# Designing a minibinder against a cold shock DNA/RNA-binding protein

The target was a cold shock DNA/RNA-binding protein.

Target sequence: MEKGTVKWFNDSKGFGFLEQENGEDVFVHFSAITGDGFKSLTEGDKVTFDVTRGPKGLQAANVTRM

Starting minibinder: SDEEEEEEIEELAKQPPEYDRQLATLIRKLRRLVREAKRDGKASEDSRFYVKLARDLVNDALAEAENDDERRRFKMAERLIKKQARELKAFQ

A model of the two together, with the target as the first chain:
Amino acid sequence: MEKGTVKWFNDSKGFGFLEQENGEDVFVHFSAITGDGFKSLTEGDKVTFDVTRGPKGLQAANVTRM
Amino acid sequence: SDEEEEEEIEELAKQPPEYDRQLATLIRKLRRLVREAKRDGKASEDSRFYVKLARDLVNDALAEAENDDERRRFKMAERLIKKQARELKAFQ
């Protein structure tokens, strides 16, 4: 339910960070990216996502390119 | 000092190479986790996770460094990561 921009995504490691307008950068693992096929993001992509809350910290889920 | 560390992180953040920017992001994340640990008296559950990611990334960067400037910057990043990891361990 959040909107953000891909700060960077490391294809080799399968993770990256999303920028939020008024928030902390959010970790994204490739398995959180919606869709079939190759799961990757590109710096500057606009995305929607959910933030997982709890004792494990902030991680993105349901990351979808806008 | 915190001011010297911020200058080192900014040097990484300004570089065009992929590793420098990614290391700067992870080091800033670790520094935030340390500040939170000092505030709360305990490290968050994801601290070990981010320490592992940062160590893995800087080891890859050092292995792929192509010149002395890259080696110097990645060694600086490694030192910063090790410092944050030690500080987090004190709260675990």
């Amino acid at each position: 339910m959040e909107k953000g921009t891909v700060k960077w995504f490391n294809d080799s490691k399968g993770f990256g960070f999303l920028e939020q307008e008024n928030g902390e950068d959010v970790f994204v693992h490739f398995s959180a990216i919606t869709g079939d096929g190759f799961k990757s993001l590109t710096e500057g992509d606009k995305v929607t996502f959910d933030v997982t809350r709890g004792p494990k910290g902030l991680q993105a889920a349901n990351v979808t390119r806008m | 000092s915190d001011e010297e560390e911020e200058e080192e992180i900014e040097e990484l953040a300004k570089q065009p190479p992929e590793y420098d920017r990614q290391l700067a992001t992870l080091i800033r994340k670790l520094r935030r986790l340390v500040r939170e640990a000092k505030r709360d008296g305990k490290a968050s559950e994801d601290s070990r996770f981010y320490v592992k990611l940062a160590r893995d990334l800087v080891n890859d960067a050092l292995a792929e460094a192509e010149n002395d400037d890259e080696r110097r910057r990645f060694k600086m990043a490694e030192r910063l990561i090790k410092k944050q990891a030690r500080e987090l361990k004190a709260f675990q």

All structures and binding effects described here came from computation, and none was measured.

## Helix 2 and the target's strands

The first variant carried Q22->Y + L26->K in binder helix 2, and the predicted effect was strongly negative. Originally, Q22 lay against target W8 and N10 and hydrogen-bonded to N10, while L26 rested on target F15 and F17. The variant could not be placed reliably, so its contacts were unknown. A bulky ring may have crowded the amide's site, or a lysine may have been ill suited to the phenylalanines.

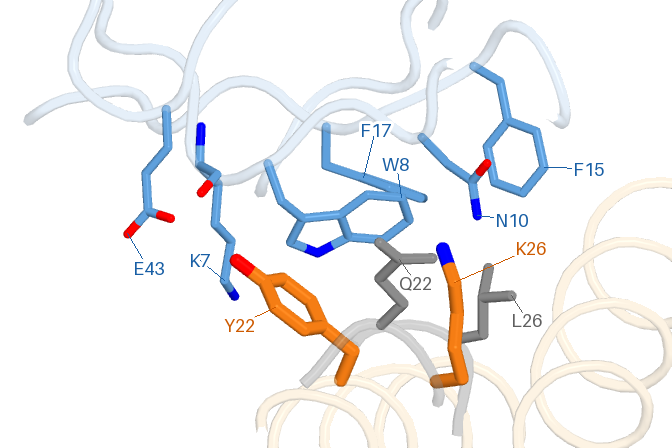
Q22->Y + L26->K laid onto the earlier design's pose near target W8, N10, F15 and F17, with old side chains gray, new ones orange and target residues blue. In every panel, a dashed line is a polar contact in that particular model; the text follows the consensus of the predictions, so the two can differ.

With E18->T + Q22->M, the modelled interaction got weaker. E18, in a binder loop, had only grazed target F9 and N10, and threonine made no lasting contact. Methionine still lay against W8 and N10, but without the hydrogen bond.

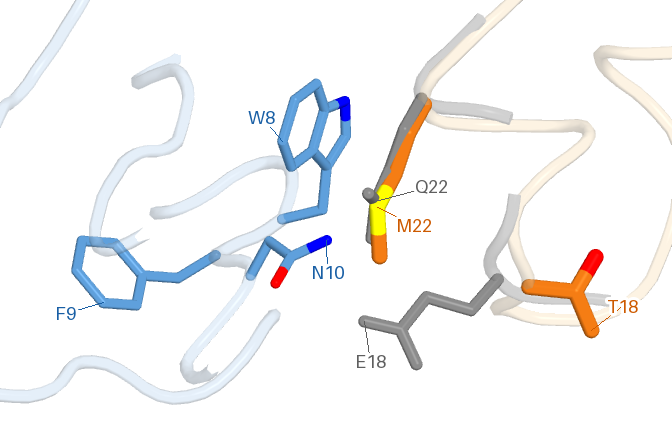
E18->T + Q22->M beside target W8, F9 and N10.

Q22->M was then tried alone, and its predicted effect was also negative. Packing at position 22 again survived while the bond to target N10 went. Elsewhere, binder R21 and L57 gained contacts with the target's K7 backbone and K13, respectively, and binder L26 left target F15. Glutamine's amide probably supplied something that a nonpolar chain of similar size could not.

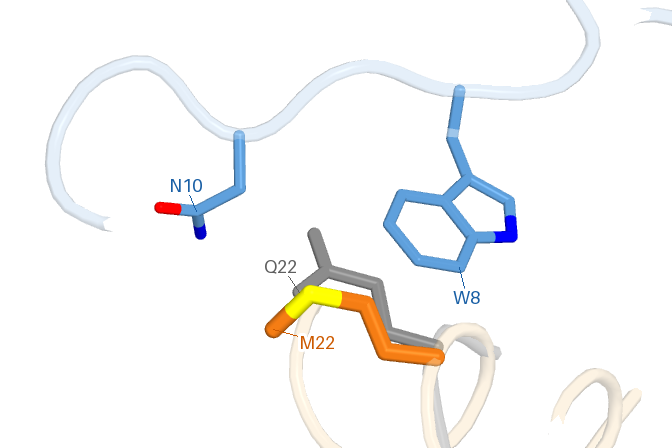
Q22->M with target W8 and N10.

L26->I weakened the modelled interaction. Leucine had touched both target F15 and F17, whereas isoleucine reached only F17. Since the two are similarly hydrophobic, the likely cause was shape, with isoleucine branching closer to the backbone.

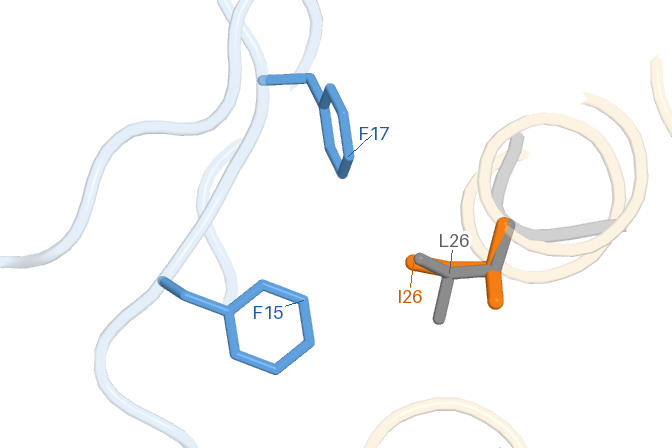
L26->I next to target F15 and F17.

For T25->V, also in helix 2, the predicted effect was large and negative. Threonine had sat against target W8 and F17 and hydrogen-bonded to W8. Valine kept that packing and also touched target K7, but had a methyl in place of the hydroxyl. With shapes so alike, the lost hydrogen bond was the most plausible explanation.

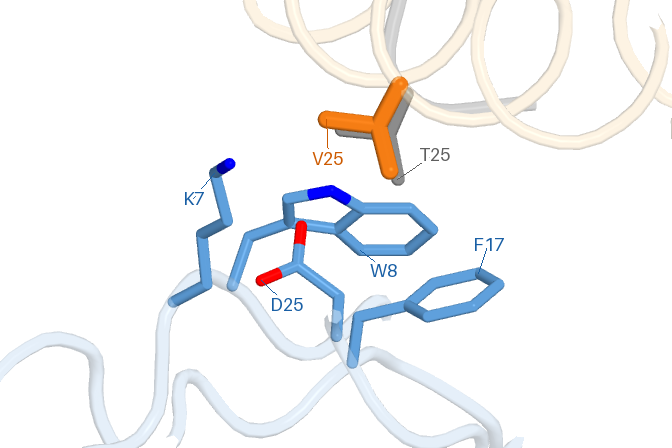
T25->V among target K7, W8, F17 and D25.

Combining Q22->N + R32->L made the modelled interaction much weaker. The shorter asparagine still hydrogen-bonded to target N10 and touched W8, but no longer packed against N10. Farther along helix 2, leucine stayed against target E24 without arginine's salt bridge, and binder L26 lost target F15. Either substitution could have been responsible, and the starting sequence remained the best design so far.

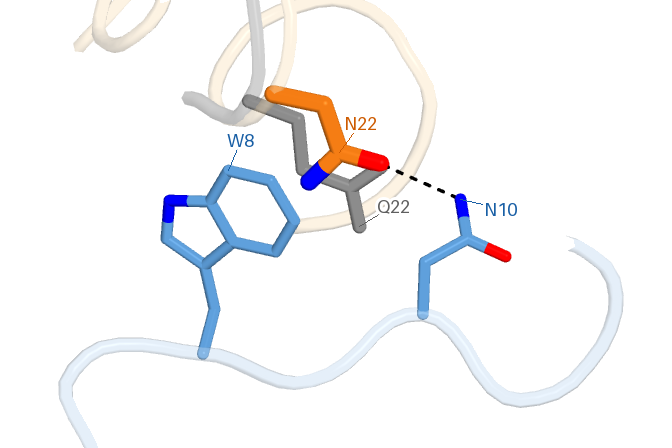
Q22->N near target W8 and N10.

## Helices 2 and 3 around target F17

The next variant, K29->I + Y50->K, had a positive predicted effect. In helix 2, position 29 traded a salt bridge with target E24 for nonpolar contact with F17. In helix 3, Y50 had leaned on target F27, while the new lysine lay against F17 and hydrogen-bonded to the backbone of target K56. Binder L26 lost its contact with F15.

Fuller coverage of F17 may have helped, as may lysine's pairing of a hydrocarbon stem with a polar tip, but neither substitution was tested alone. Both were carried forward in the best design so far.

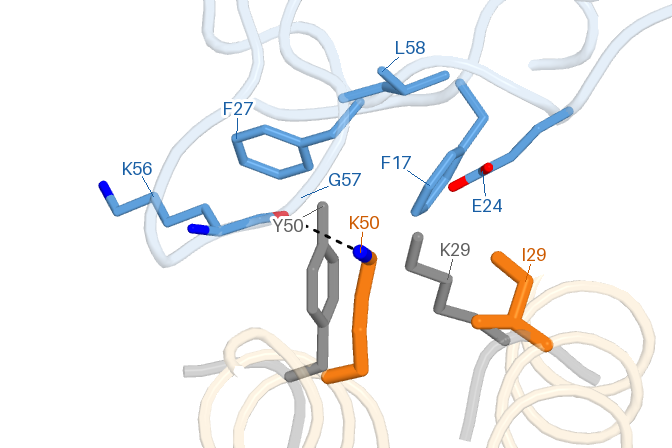
K29->I + Y50->K with target F17, E24, F27 and K56.

On that background, T25->N + K50->I left the modelled interaction far weaker. Asparagine kept threonine's contacts and added a hydrogen bond to target D25, and binder L26 regained F15. Isoleucine, however, lost lysine's hold on target F17 and K56, and binder E45 came away from target P55. The contacts pointed toward position 50, although a poor fit of asparagine could not be excluded.

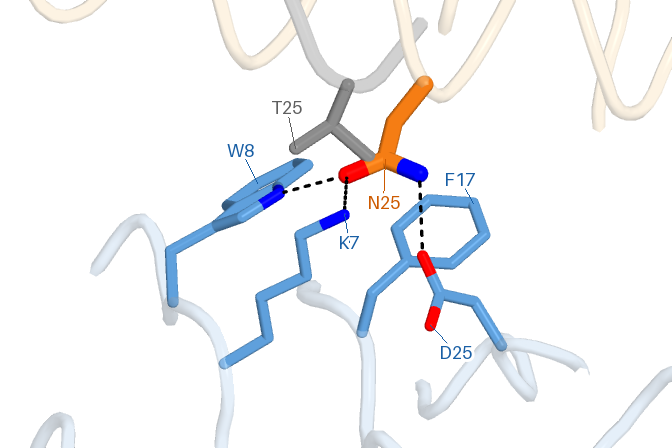
T25->N beside target K7, W8, F17 and D25.

The predicted effect of T25->E was strongly negative. Glutamate formed a salt bridge with target K7 but gave up threonine's bond to W8 and its packing against W8 and F17. Binder L26 now touched W8. The new ion pair apparently could not replace a small polar group seated against the rings.

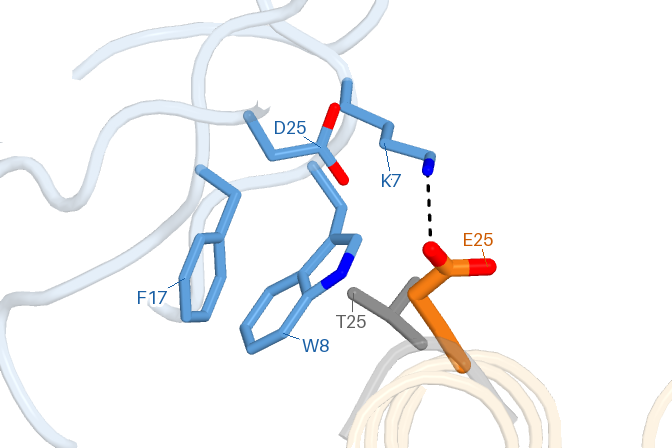
T25->E with target K7, W8, F17 and D25.

## Helix 3 and the target's aromatic face

R48->A, in helix 3, left the modelled interaction essentially unchanged. Neither side chain made a persistent contact with the target, which probably explained the indifference. R48 was retained.

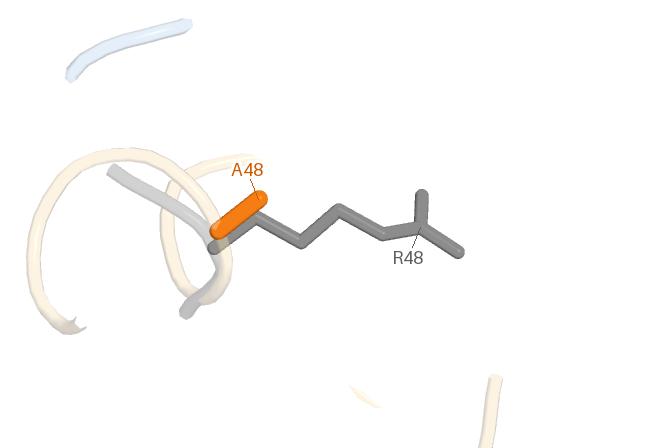
R48->A, with no target residue close enough to draw.

Next door, F49->Y had a negative predicted effect. Both rings lay against target F27 and K56, so their own contacts did not explain it. Binder K50 lost target F17 while L26 regained F15, suggesting that the added hydroxyl disturbed the neighbouring packing.

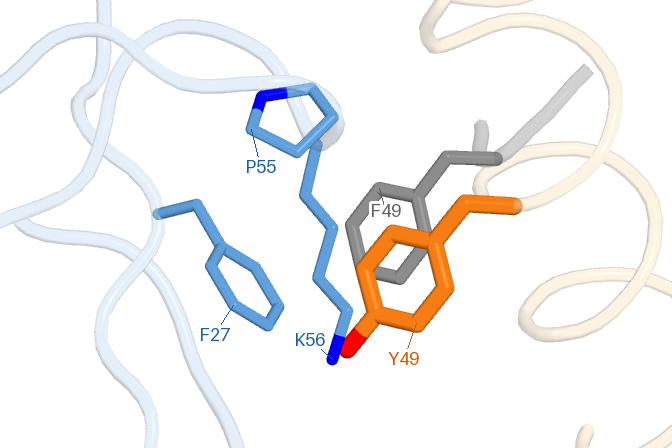
F49->Y beside target F27, P55 and K56.

With T25->S + D56->E, the predicted effect was about neutral. Serine kept the hydrogen bond and packing with target W8 but no longer touched F17, while binder L26 picked up W8 and L53 picked up F17. Position 56, in helix 3, only brushed target K13 with either acid. The variant was not kept, but alongside the other substitutions at 25 it suggested that a small, hydroxyl-bearing side chain was what mattered there.

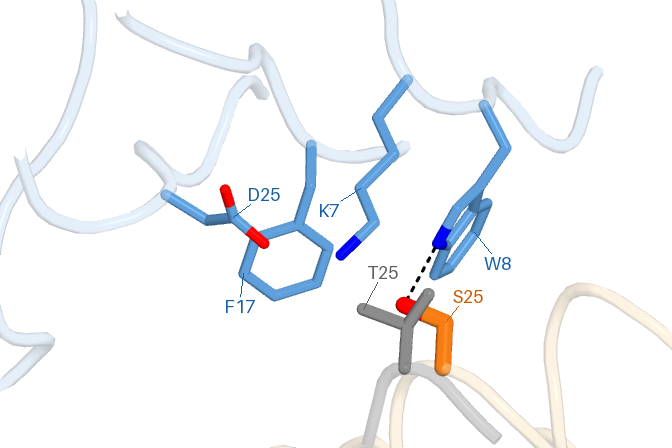
T25->S among target K7, W8, F17 and D25.

Q22->H + F49->Y greatly weakened the modelled interaction. Q22 had engaged target W8 and N10, and F49 had engaged F27 and K56, but the variant gave no trustworthy binding arrangement to compare. Because F49->Y alone had cost less, histidine probably added to the loss, perhaps because its ring could not reproduce glutamine's geometry.

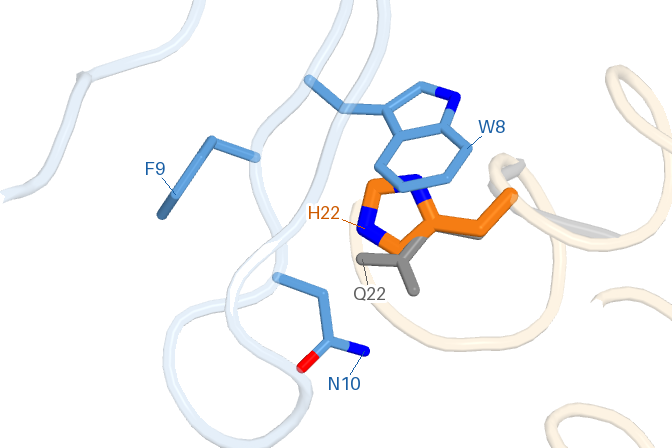
Q22->H laid onto the earlier design's pose beside target W8, F9 and N10.

## The target loop from P55 to G57

E45->L, in helix 3, made little difference to the modelled interaction and was not carried forward. Glutamate had rested against target P55, and leucine only skimmed it. That contact seemed to contribute little.

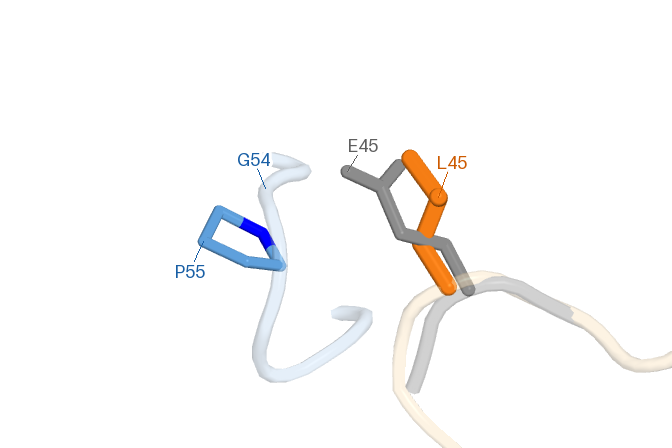
E45->L near target G54 and P55.

With D46->E, the modelled interaction got stronger, and this variant became the best design so far. Glutamate kept aspartate's packing against target K56 and G57, and a hydrogen bond appeared between its backbone and that of target P55. The extra methylene may have let the helix settle better against the loop, even though the carboxylate lay near the like charge of target E24.

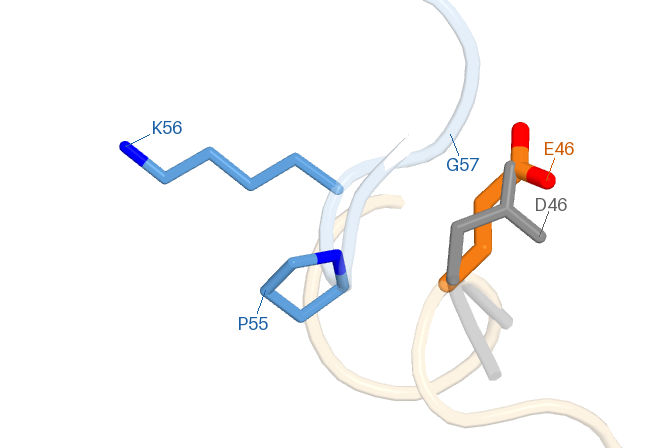
D46->E against target P55, K56 and G57.

At the same position, E46->M had a strongly negative predicted effect. Methionine preserved the backbone bond and the loop packing, and it removed the like charge near target E24, so the local contacts did not account for the result. Binder K50 did lose target F17. One possibility was that the glutamate had helped position this lysine, a helical turn away.

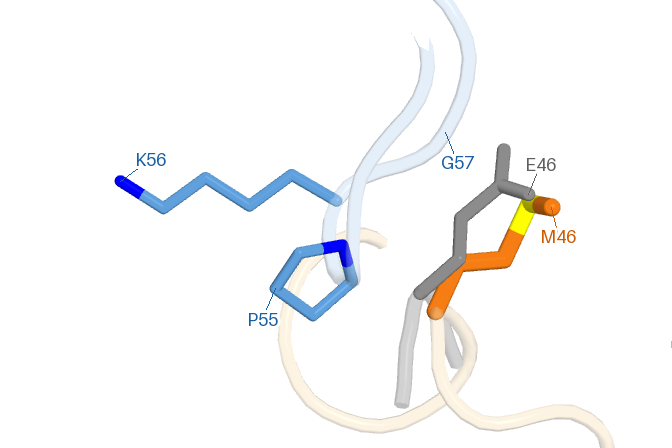
E46->M against target P55, K56 and G57.

## The aromatic patch and the outer helices

Back in helix 2, Q22->S + L26->H made the modelled interaction much weaker. Glutamine had bonded to target N10 and leucine had covered F17, but no dependable placement emerged for the variant. Serine may have been too short, or histidine too polar, and the two effects could not be separated.

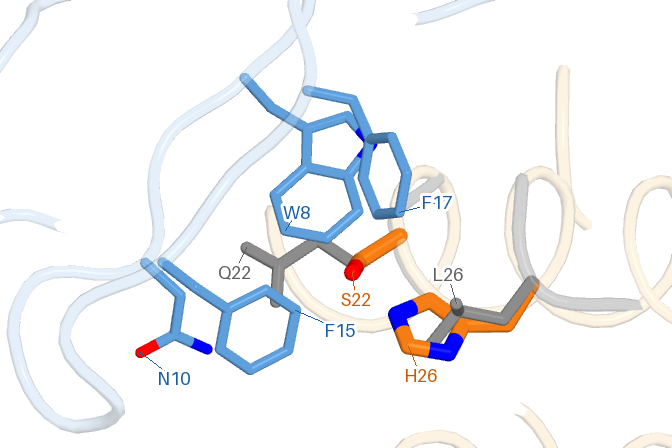
Q22->S + L26->H laid onto the earlier design's pose with target W8, N10, F15 and F17.

I9->V + F91->Y, in binder helices 1 and 4, had no appreciable predicted effect. Neither position engaged the target consistently before or after, and the pair was not kept.

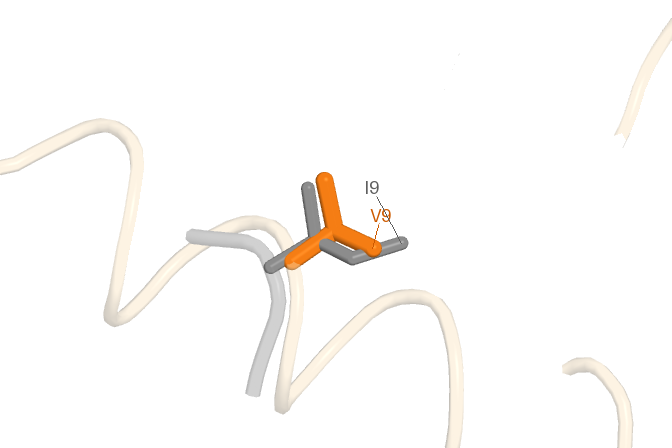
I9->V, with no target residue within drawing distance.

After L53->I in helix 3, the modelled interaction stayed about the same, and leucine was retained. Both isomers lay against target F15 and F27. Unlike at position 26, isoleucine preserved the contacts here, which may be why it was tolerated.

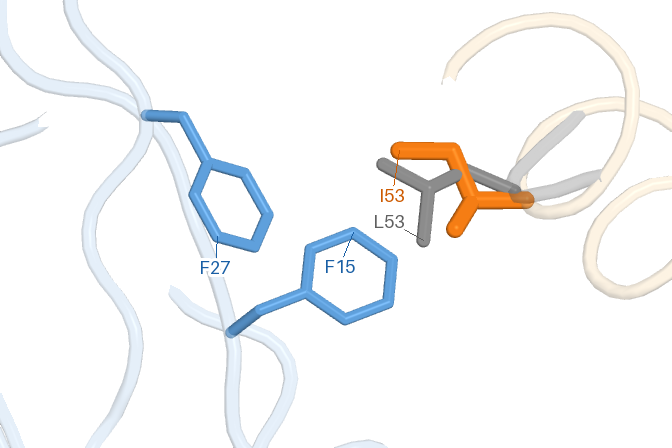
L53->I beside target F15 and F27.

## The interface as a whole

The best design overall carried K29->I + D46->E + Y50->K. Its modelled interaction was much stronger than that of the start, and its interface was predicted with confidence.

Final sequence: SDEEEEEEIEELAKQPPEYDRQLATLIRILRRLVREAKRDGKASEESRFKVKLARDLVNDALAEAENDDERRRFKMAERLIKKQARELKAFQ

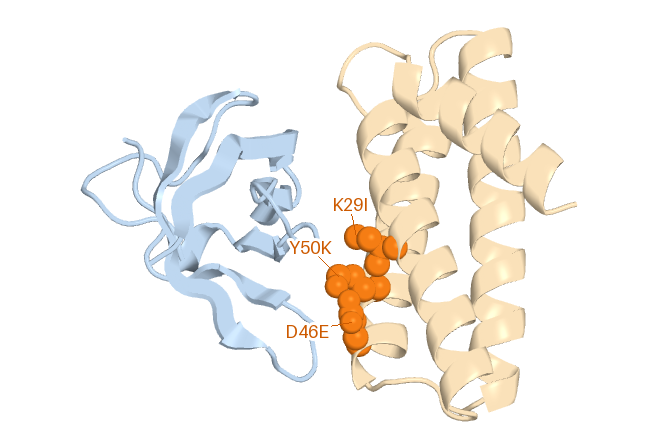
The whole final complex, with the target pale blue, the binder pale orange and the side chains that differ from the start as orange spheres.

The predictions favored a binder that covered the target's aromatic face, W8, F15, F17 and F27, while making well-placed hydrogen bonds. On binder helix 2, that meant glutamine at 22 for target N10, a small hydroxyl-bearing residue at 25 for W8, and leucine at 26 and isoleucine at 29 over F17. On helix 3, it meant glutamate at 46 against the target loop, phenylalanine at 49 on F27, lysine at 50 spanning F17 and the K56 backbone, and leucine or isoleucine at 53. The gain from I29 and K50 was seen only as a pair. Salt bridges from binder R21, R32 and D60 to target E43, E24 and K13, respectively, completed the interface, though none was tested in isolation.

The predictions disfavored replacing binder Q22, removing the hydroxyl or adding a charge at 25, isoleucine at 26, methionine at 46 and tyrosine at 49. The substitutions tried at 9, 45, 48, 56 and 91 appeared in variants with little predicted change, making those positions the likeliest places to vary the binder.